# Side-chain swaps in a nanobody against ATP-dependent Clp protease proteolytic subunit 1

The target was ATP-dependent Clp protease proteolytic subunit 1.

Target sequence: MSNGFQMPTSRYVLPSFIEQSAYGTKETNPYAKLFEERIIFLGTQVDDTSANDIMAQLLVLEGMDPDRDITLYINSPGGSFTALMAIYDTMQYVRPDVQTVCLGQAASAAAVLLAAGAPGKRAVLPNSRVLIHQPATQGTQGQVSDLEIQAAEIERMRRLMETTLAEHTGKTAEQIRIDTDRDKILTAEEALEYGIVDQVFDYRKLKR

Starting nanobody, numbered sequentially along the chain: EVQLVESGGGLVQAGGSLRLSCVASGIDVEDYYLAWYRQPPGNERDWVATIGGDVSRYADSVKGRFTVSRDNAKNTLYLQMNSLEPEDTATYYCWDFPNQIWGQGTLVTVSS

Predicted structure:
């Protein structure tokens, strides 16, 4: 029953807390605190809105300190290829290394972002999953010339995804194409062996 | 407290070999992924190699020449560097990604 509230966001609860500063107290939240530590959290589907938010954060952190690493935490089901490439290009564009860490899942477009972290600075937690697959068609209908234009663009996107993953995994573009013909679901260890990440993080409390 | 201490650097002729060590405390190298980086003079740090579990990965520039290994009893990570070239001259660091901890580094100079 809709009793006048807006549709809930994908966020369950955003807690806030009070922090003391040189200028008095301020209210803040977990994502703002992470951002102060140069940590960007990609916890949603990759679309134009989330891509713009991630790109803006990358550029701001570069401007604040071009010599300190930025960390991108990823828990995402994937999303738009064009939004992915906007984030990807910005990650390669900014001066700081961008570390990537998967904290749950990195599917489709998000798996490409995970692999695109700086060499040696890509990681996954032990129970995470990584899914790679080819861009899907939407089953578009139309005149022959319209279908030809759409097919050419989809093939361009597929080749771009394949070469991008190949560059960051050490596989050939041909091997990527074979592996992504169907969904390929990787465990944390399999993602490491495939070359998407450089490490599988251990649980901190088990080492202390 | 996690600490990483590198050693084994020095001056070596091109074509020579050197083995670096990274002694860890506060973590167990057996259960951990650790990495070697190097910083050539006047340049940024570059990833060299990572070891963890049964997996080792190497940067293209060192594949076939460098080998990463570990000795769990000594809690020590090794980097065996063979067929050294002047381009391998750098300060070598080990790095603990989860804790964001670097060692102090050990200098390797490869003379022609």
């Amino acid at each position: 029953m809709s009793n006048g509230f807006q549709m809930p966001t994908s966020r369950y609860v955003l807690p806030s807390f009070i922090e003391q500063s040189a200028y008095g107290t301020k209210e803040t939240n977990p994502y703002a605190k992470l951002f102060e530590e140069r940590i960007i959290f990609l916890g949603t589907q990759v679309d134009d809105t989330s891509a713009n938010d991630i790109m803006a954060q990358l550029l701001v952190l570069e401007g604040m300190d071009p010599d300190r690493d930025i960390t991108l935490y990823i828990n995402s089901p994937g999303g738009s290829f064009t939004a992915l490439m906007a984030i990807y290009d910005t990650m390669q564009y900014v001066r700081p290394d961008v570390q990537t860490v998967c904290l749950g899942q990195a599917a489709s477009a998000a798996a490409v972002l995970l692999a695109a972290g700086a060499p040696g600075k890509r990681a996954v937690l032990p129970n995470s999953r990584v899914l790679i697959h080819q861009p899907a068609t939407q089953g578009t209908q139309g005149q022959v010339s319209d279908l030809e234009i759409q097919a050419a663009e989809i093939e361009r996107m597929r080749r771009l995804m394949e070469t991008t993953l190949a560059e960051h995994t050490g596989k050939t573009a041909e091997q990527i194409r074979i592996d992504t013909d169907r969904d390929k679901i990787l465990t944390a260890e399999e993602a490491l062996e495939y070359g998407i990440v450089d490490q599988v993080f251990d649980y901190r409390k088990l080492k202390r | 407290e996690v600490q990483l201490v590198e050693s084994g650097g020095g001056l070596v002729q091109a074509g020579g070999s050197l083995r670096l060590s990274c002694v860890a405390s506060g973590i167990d190298v057996e259960d951990y992924y650790l990495a070697w980086y190097r910083q050539p003079p006047g340049n940024e740090r570059d990833w060299v190699a990572t070891i963890g579990g049964d997996v080792s990965r190497y940067a293209d520039s060192v594949k076939g020449r460098f080998t990463v290994s570990r000795d769990n009893a000594k809690n020590t990570l090794y980097l065996q560097m063979n067929s050294l070239e002047p381009e391998d001259t750098a300060t070598y660091y080990c790095w603990d990604f989860p804790n964001q901890i670097w060692g102090q580094g050990t200098l390797v100079t490869v003379s022609s």

All structures and effects on binding were computed rather than measured, and are at best reasonable estimates.

## 1. Mutant G53K

G53K, in the binder's CDR2, was predicted to strengthen binding greatly. Neither glycine nor lysine made steady contact with the target. Elsewhere, binder Asp31 lost its packing and salt bridge with target Lys207, and binder Tyr33 its hydrogen bond to target Glu189, so the contacts did not explain the gain. This mutant became the reference, the design on which further swaps were made and judged.

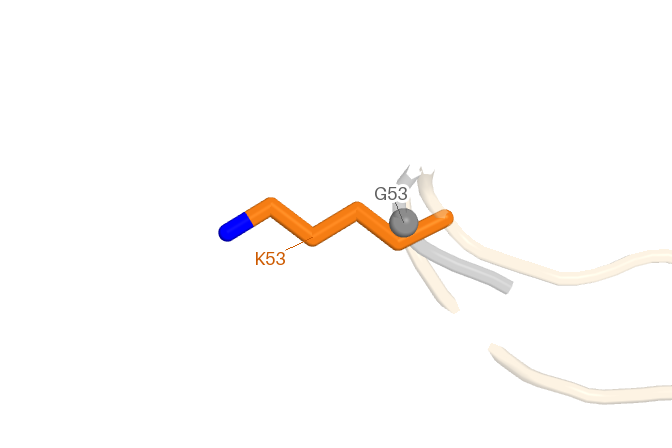
G53K, with no target residue near enough to draw; close-ups show old side chains gray, new ones orange and target residues blue. Dashes in these pictures mark polar contacts in a single prediction; some don't hold up in repeat predictions, and the text doesn't count them.

## 2. Mutant Y32N, F97W, P98L

With Y32N in CDR1 and F97W and P98L in CDR3, the modelled interaction was strengthened. Trp97 kept phenylalanine's packing against target Gln99, Lys121, Arg122, Ala123, Gln199 and Phe201, and added a hydrogen bond to Gln99, which an indole NH can supply and a phenyl ring cannot. Asn32 grazed target Lys207, while Leu98 lost proline's contact with target Phe201.

Binder Asp31 returned to target Lys207, and binder Tyr33 left target Leu192 and Val200 to lie against Phe201 and hydrogen-bond to the Asp202 backbone. No single swap could be credited, and all three were carried into the new reference.

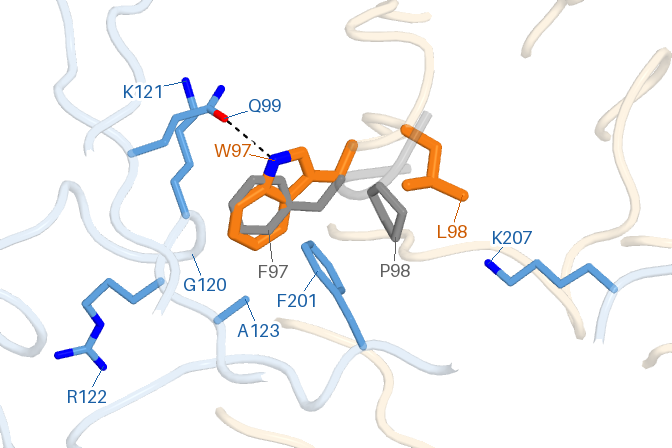
F97W and P98L, with target residues including Gln99, Lys121 and Phe201.

## 3. Mutant Y33V

The CDR1 mutant Y33V was expected to bind far worse. Valine still touched target Gln199 and Phe201 but lacked tyrosine's hydrogen bond to the Asp202 backbone, and binder Ile51 lost its backbone bond to Gln199. New contacts, from binder Lys53 to target Asp202 and binder Val55 to target Leu192 and Gln199, apparently could not make up for the missing ring and hydroxyl. The reference stood.

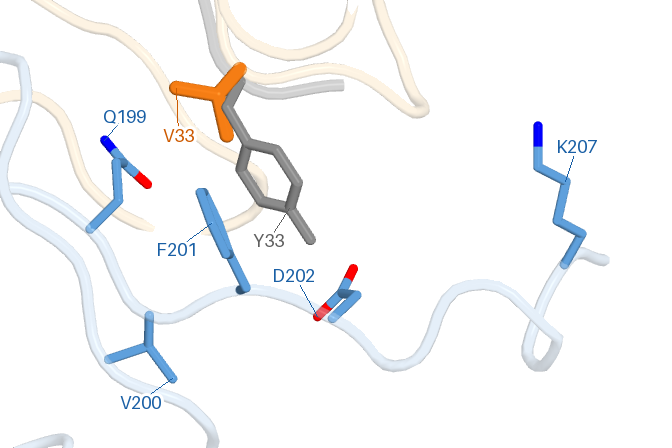
Y33V beside target Gln199, Phe201 and Asp202.

## 4. Mutant T50R

In silico, T50R in CDR2 lowered affinity sharply. Threonine had packed against target Gln199, whereas the arginine mutant could not be placed reliably on the target. A long, charged side chain may not have fitted where a compact one had sat. Thr50 was retained.

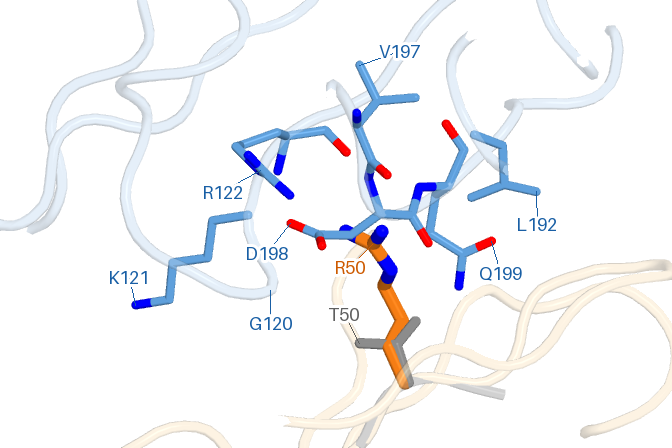
T50R laid onto the reference pose, near target Arg122, Asp198 and Gln199.

## 5. Mutant D31E, Y33F, D54K

What D31E and Y33F in CDR1 produced, together with D54K in CDR2, was weaker predicted binding. Glu31 lost aspartate's packing and backbone hydrogen bond with target Lys207. Phe33 packed against target Gln199, Phe201 and Asp202 without tyrosine's hydrogen bond, and position 54 remained out of contact. Binder Lys53 gained a salt bridge to Asp202, while binder Trp97 left Gln199. Either CDR1 swap could have contributed, and none of the three was kept.

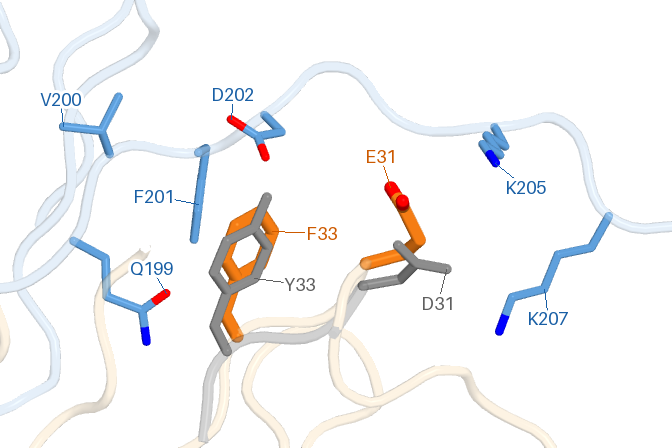
Y33F and D31E, with target Phe201, Asp202 and Lys207.

## 6. Mutant Y33F

Y33F alone was predicted to weaken binding, and was discarded. The ring still lay against target Gln199 and Phe201, but the hydrogen bond to the Asp202 backbone disappeared, as did binder Ile51's backbone bond to Gln199. Because only the hydroxyl had been removed, this group appeared useful in itself. The penalty was smaller than with valine, suggesting that the ring also contributed.

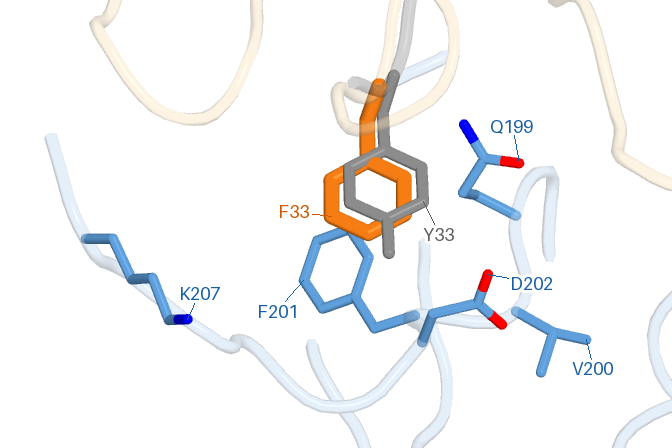
Y33F beside target Gln199, Phe201 and Asp202.

## 7. Mutant T50E

In the T50E mutant, the modelled interaction was greatly weakened. Threonine's fit against target Gln199 gave way to a complex with no dependable arrangement. Since both charge signs had now fared badly here, excess length or the burial of any charge was a likelier cause than simple repulsion. The reference was unchanged.

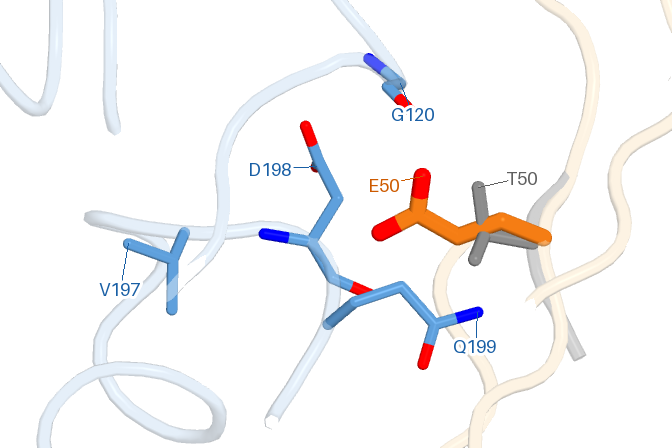
T50E superposed on the reference pose, near target Asp198 and Gln199.

## 8. Mutant Y33F, D54K, L98Q

The mutant combining Y33F, D54K and L98Q was expected to bind worse. Phe33 again packed against target Gln199, Phe201 and Asp202 without the hydrogen bond, although binder Lys53 formed a salt bridge with Asp202. Positions 54 and 98 had no stable contact before or after. The decline resembled that of Y33F alone, so the missing hydroxyl could have accounted for it. These swaps were dropped.

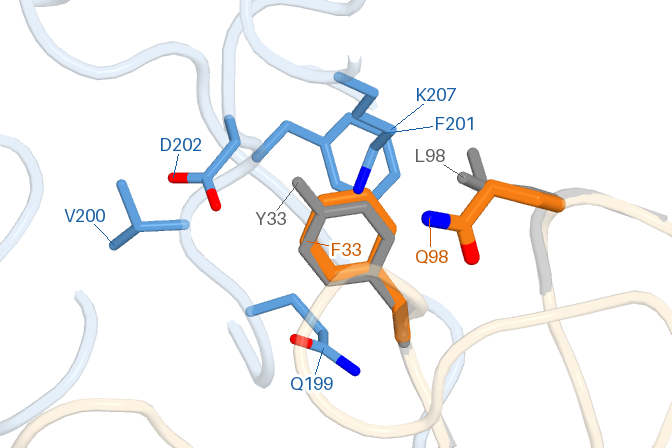
Y33F and L98Q, with target Gln199, Phe201 and Asp202.

## 9. Mutant Y33W

By computation, Y33W lowered affinity markedly. Tryptophan rested against target Phe201, Asp202 and Lys207, losing both tyrosine's contact with Gln199 and its hydrogen bond. Binder Trp97 also left Gln199. The site seemed to reward tyrosine's particular shape and hydroxyl placement more than aromatic bulk, and Tyr33 stayed.

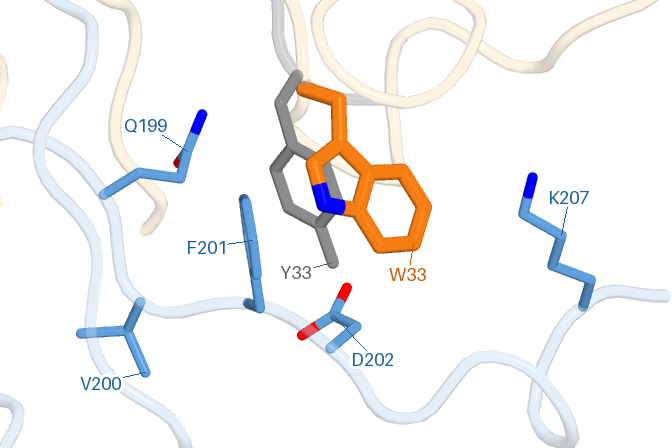
Y33W with target Phe201, Asp202 and Lys207.

## 10. Mutant Y33T, R57L, W95Q

Y33T, R57L and W95Q, one in each CDR, produced far weaker predicted binding, with no credible placement on the target. Besides removing Tyr33, they replaced Arg57, which had formed a salt bridge with target Asp198 and packed against Leu192 and Gly195, despite the like charge of nearby target Arg122. Trp95, which had lain against target Lys121, was also lost. Leucine could not form that salt bridge and glutamine offered no ring, but the individual costs were inseparable. The reference was kept.

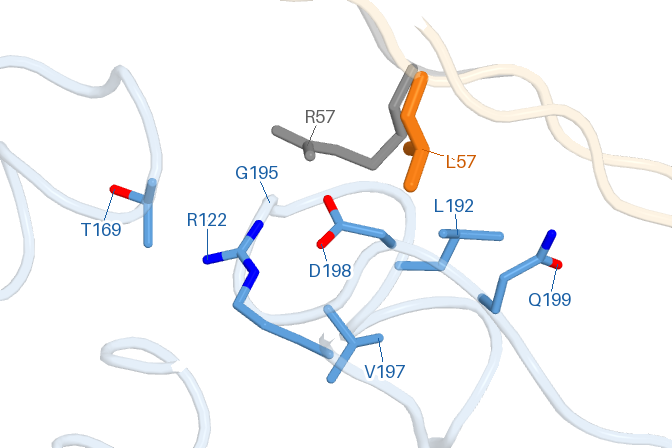
R57L laid onto the reference pose, near target Arg122, Leu192 and Asp198.

## 11. Mutant L98I

L98I, in the binder's CDR3, was predicted to leave binding about as it was. Neither isomer touched the target consistently, so moving the side-chain branch presumably changed little at the interface. Leu98 remained in the reference.

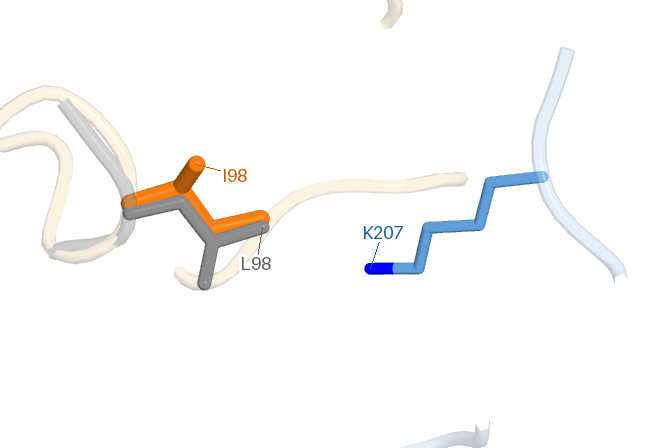
L98I with target Lys207.

## 12. Mutant D31L, I51D, L98F

With D31L, I51D and L98F, the computed interaction was weakened. Leu31 preserved aspartate's packing and backbone hydrogen bond with target Lys207, and Phe98 gained contact with target Phe201. In CDR2, however, Asp51 only brushed target Gln199, where isoleucine had made a backbone hydrogen bond. Replacing a hydrophobic residue with a charged one may have unsettled this backbone, though I51D was not tested alone. The mutant was set aside.

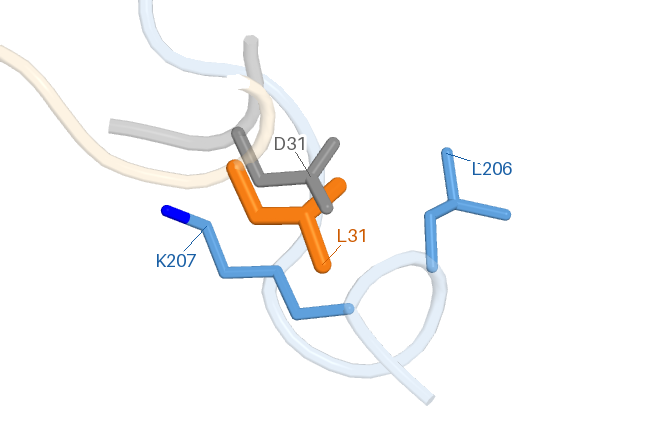
D31L beside target Leu206 and Lys207.

## 13. Mutant T50Y

The T50Y mutant was expected to bind far worse and was not adopted. Threonine had sat against target Gln199, but tyrosine yielded no trustworthy complex. An uncharged residue had thus fared like arginine and glutamate, pointing to their shared feature, greater size, as the probable obstacle.

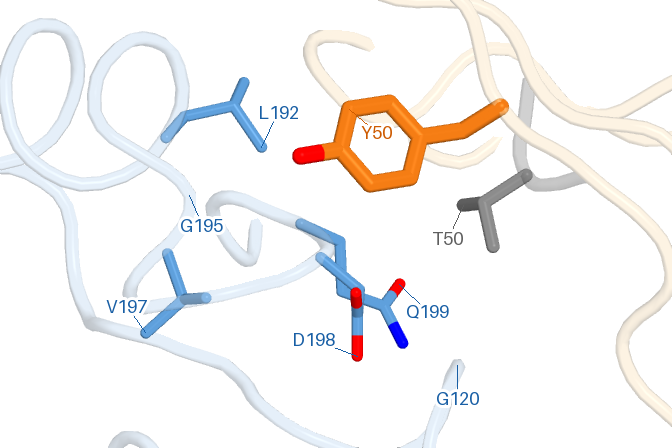
T50Y superposed on the reference pose, near target Leu192, Asp198 and Gln199.

## 14. Mutant K53G, D54K, W97F

In silico, K53G, D54K and W97F together left affinity roughly unaltered. Phe97 kept target Gln99, Lys121, Ala123 and Phe201, but lost Arg122, Gln199 and the hydrogen bond to Gln99. Binder Gln100 also lost its bond to Gln99, and binder Arg57 its packing on target Asp198.

CDR2 meanwhile engaged more closely. Gly53 made glancing contacts, Lys54 gained packing and a backbone hydrogen bond with target Glu189, Gly52 bonded backbone to backbone with target Val200, and Val55 met target Leu192 and Glu193. These gains may have offset the losses. The reference stood, although neither Lys53 nor Trp97 appeared indispensable.

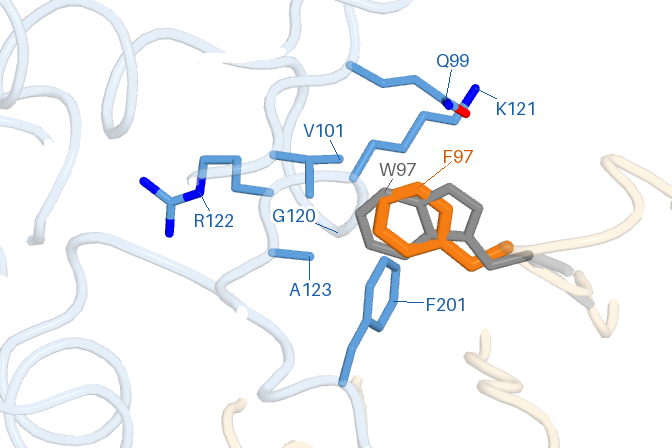
W97F among target Gln99, Lys121, Ala123 and Phe201.

## 15. Mutant D54K, W97M, Q100E

What D54K, W97M and Q100E produced was much weaker predicted binding. Met97 retained target Lys121, Gln199 and Phe201 but lost Gln99, Arg122 and Ala123. In CDR3, Glu100 kept glutamine's hydrogen bond to target Gln99, while in CDR2 Lys54 merely skimmed target Glu189. Binder Lys53, Val55 and Leu98 gained contacts with target Asp202, Glu193 and Phe201, respectively. A flexible methionine probably filled the site less well than a ring, but the altered charges could also have mattered. The swaps were not kept.

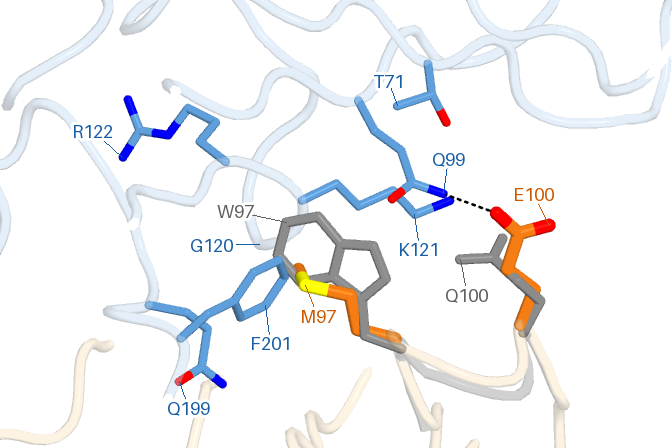
W97M and Q100E, with target Gln99, Lys121 and Phe201.

## The resulting design and the target's preferences

The best design was mutant 2, carrying Y32N, G53K, F97W and P98L. It was predicted to bind far better than the starting nanobody, through a confidently modelled interface.

Final sequence: EVQLVESGGGLVQAGGSLRLSCVASGIDVEDNYLAWYRQPPGNERDWVATIGKDVSRYADSVKGRFTVSRDNAKNTLYLQMNSLEPEDTATYYCWDWLNQIWGQGTLVTVSS

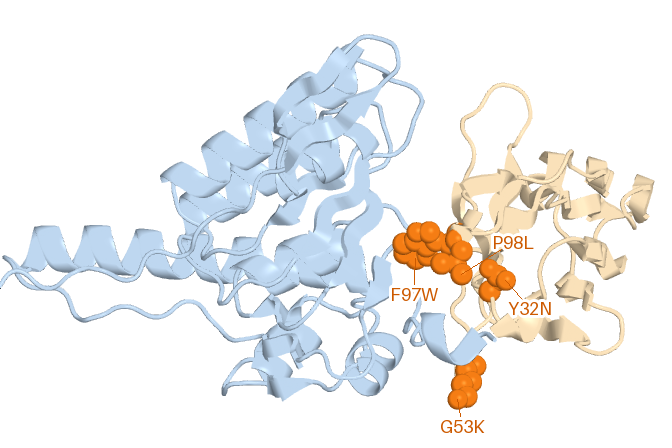
The final complex, with the target pale blue, the binder pale orange and side chains differing from the start as orange spheres.

The predictions favored tyrosine at binder position 33, with its ring against target Gln199 and Phe201 and its hydroxyl apparently reaching the Asp202 backbone. They favored compact threonine at 50, also against Gln199, and an aromatic residue at 97, between target Gln99, Lys121, Ala123 and Phe201. Lysine at 53 helped in the starting design for reasons the contacts did not reveal, while position 98 accepted leucine or isoleucine.

Other binder contacts were never tested singly: Asp31 with target Lys207, Ile51's backbone with Gln199, Arg57 with Asp198, Trp95 with Lys121, Gln100 with Gln99, and framework Tyr37 and Trp47 with the Pro119–Lys121 loop. The predictions argued chiefly against enlarging residue 50 or replacing Tyr33, even with another aromatic residue, and more tentatively against an acid at 51 or giving up the ring at 97.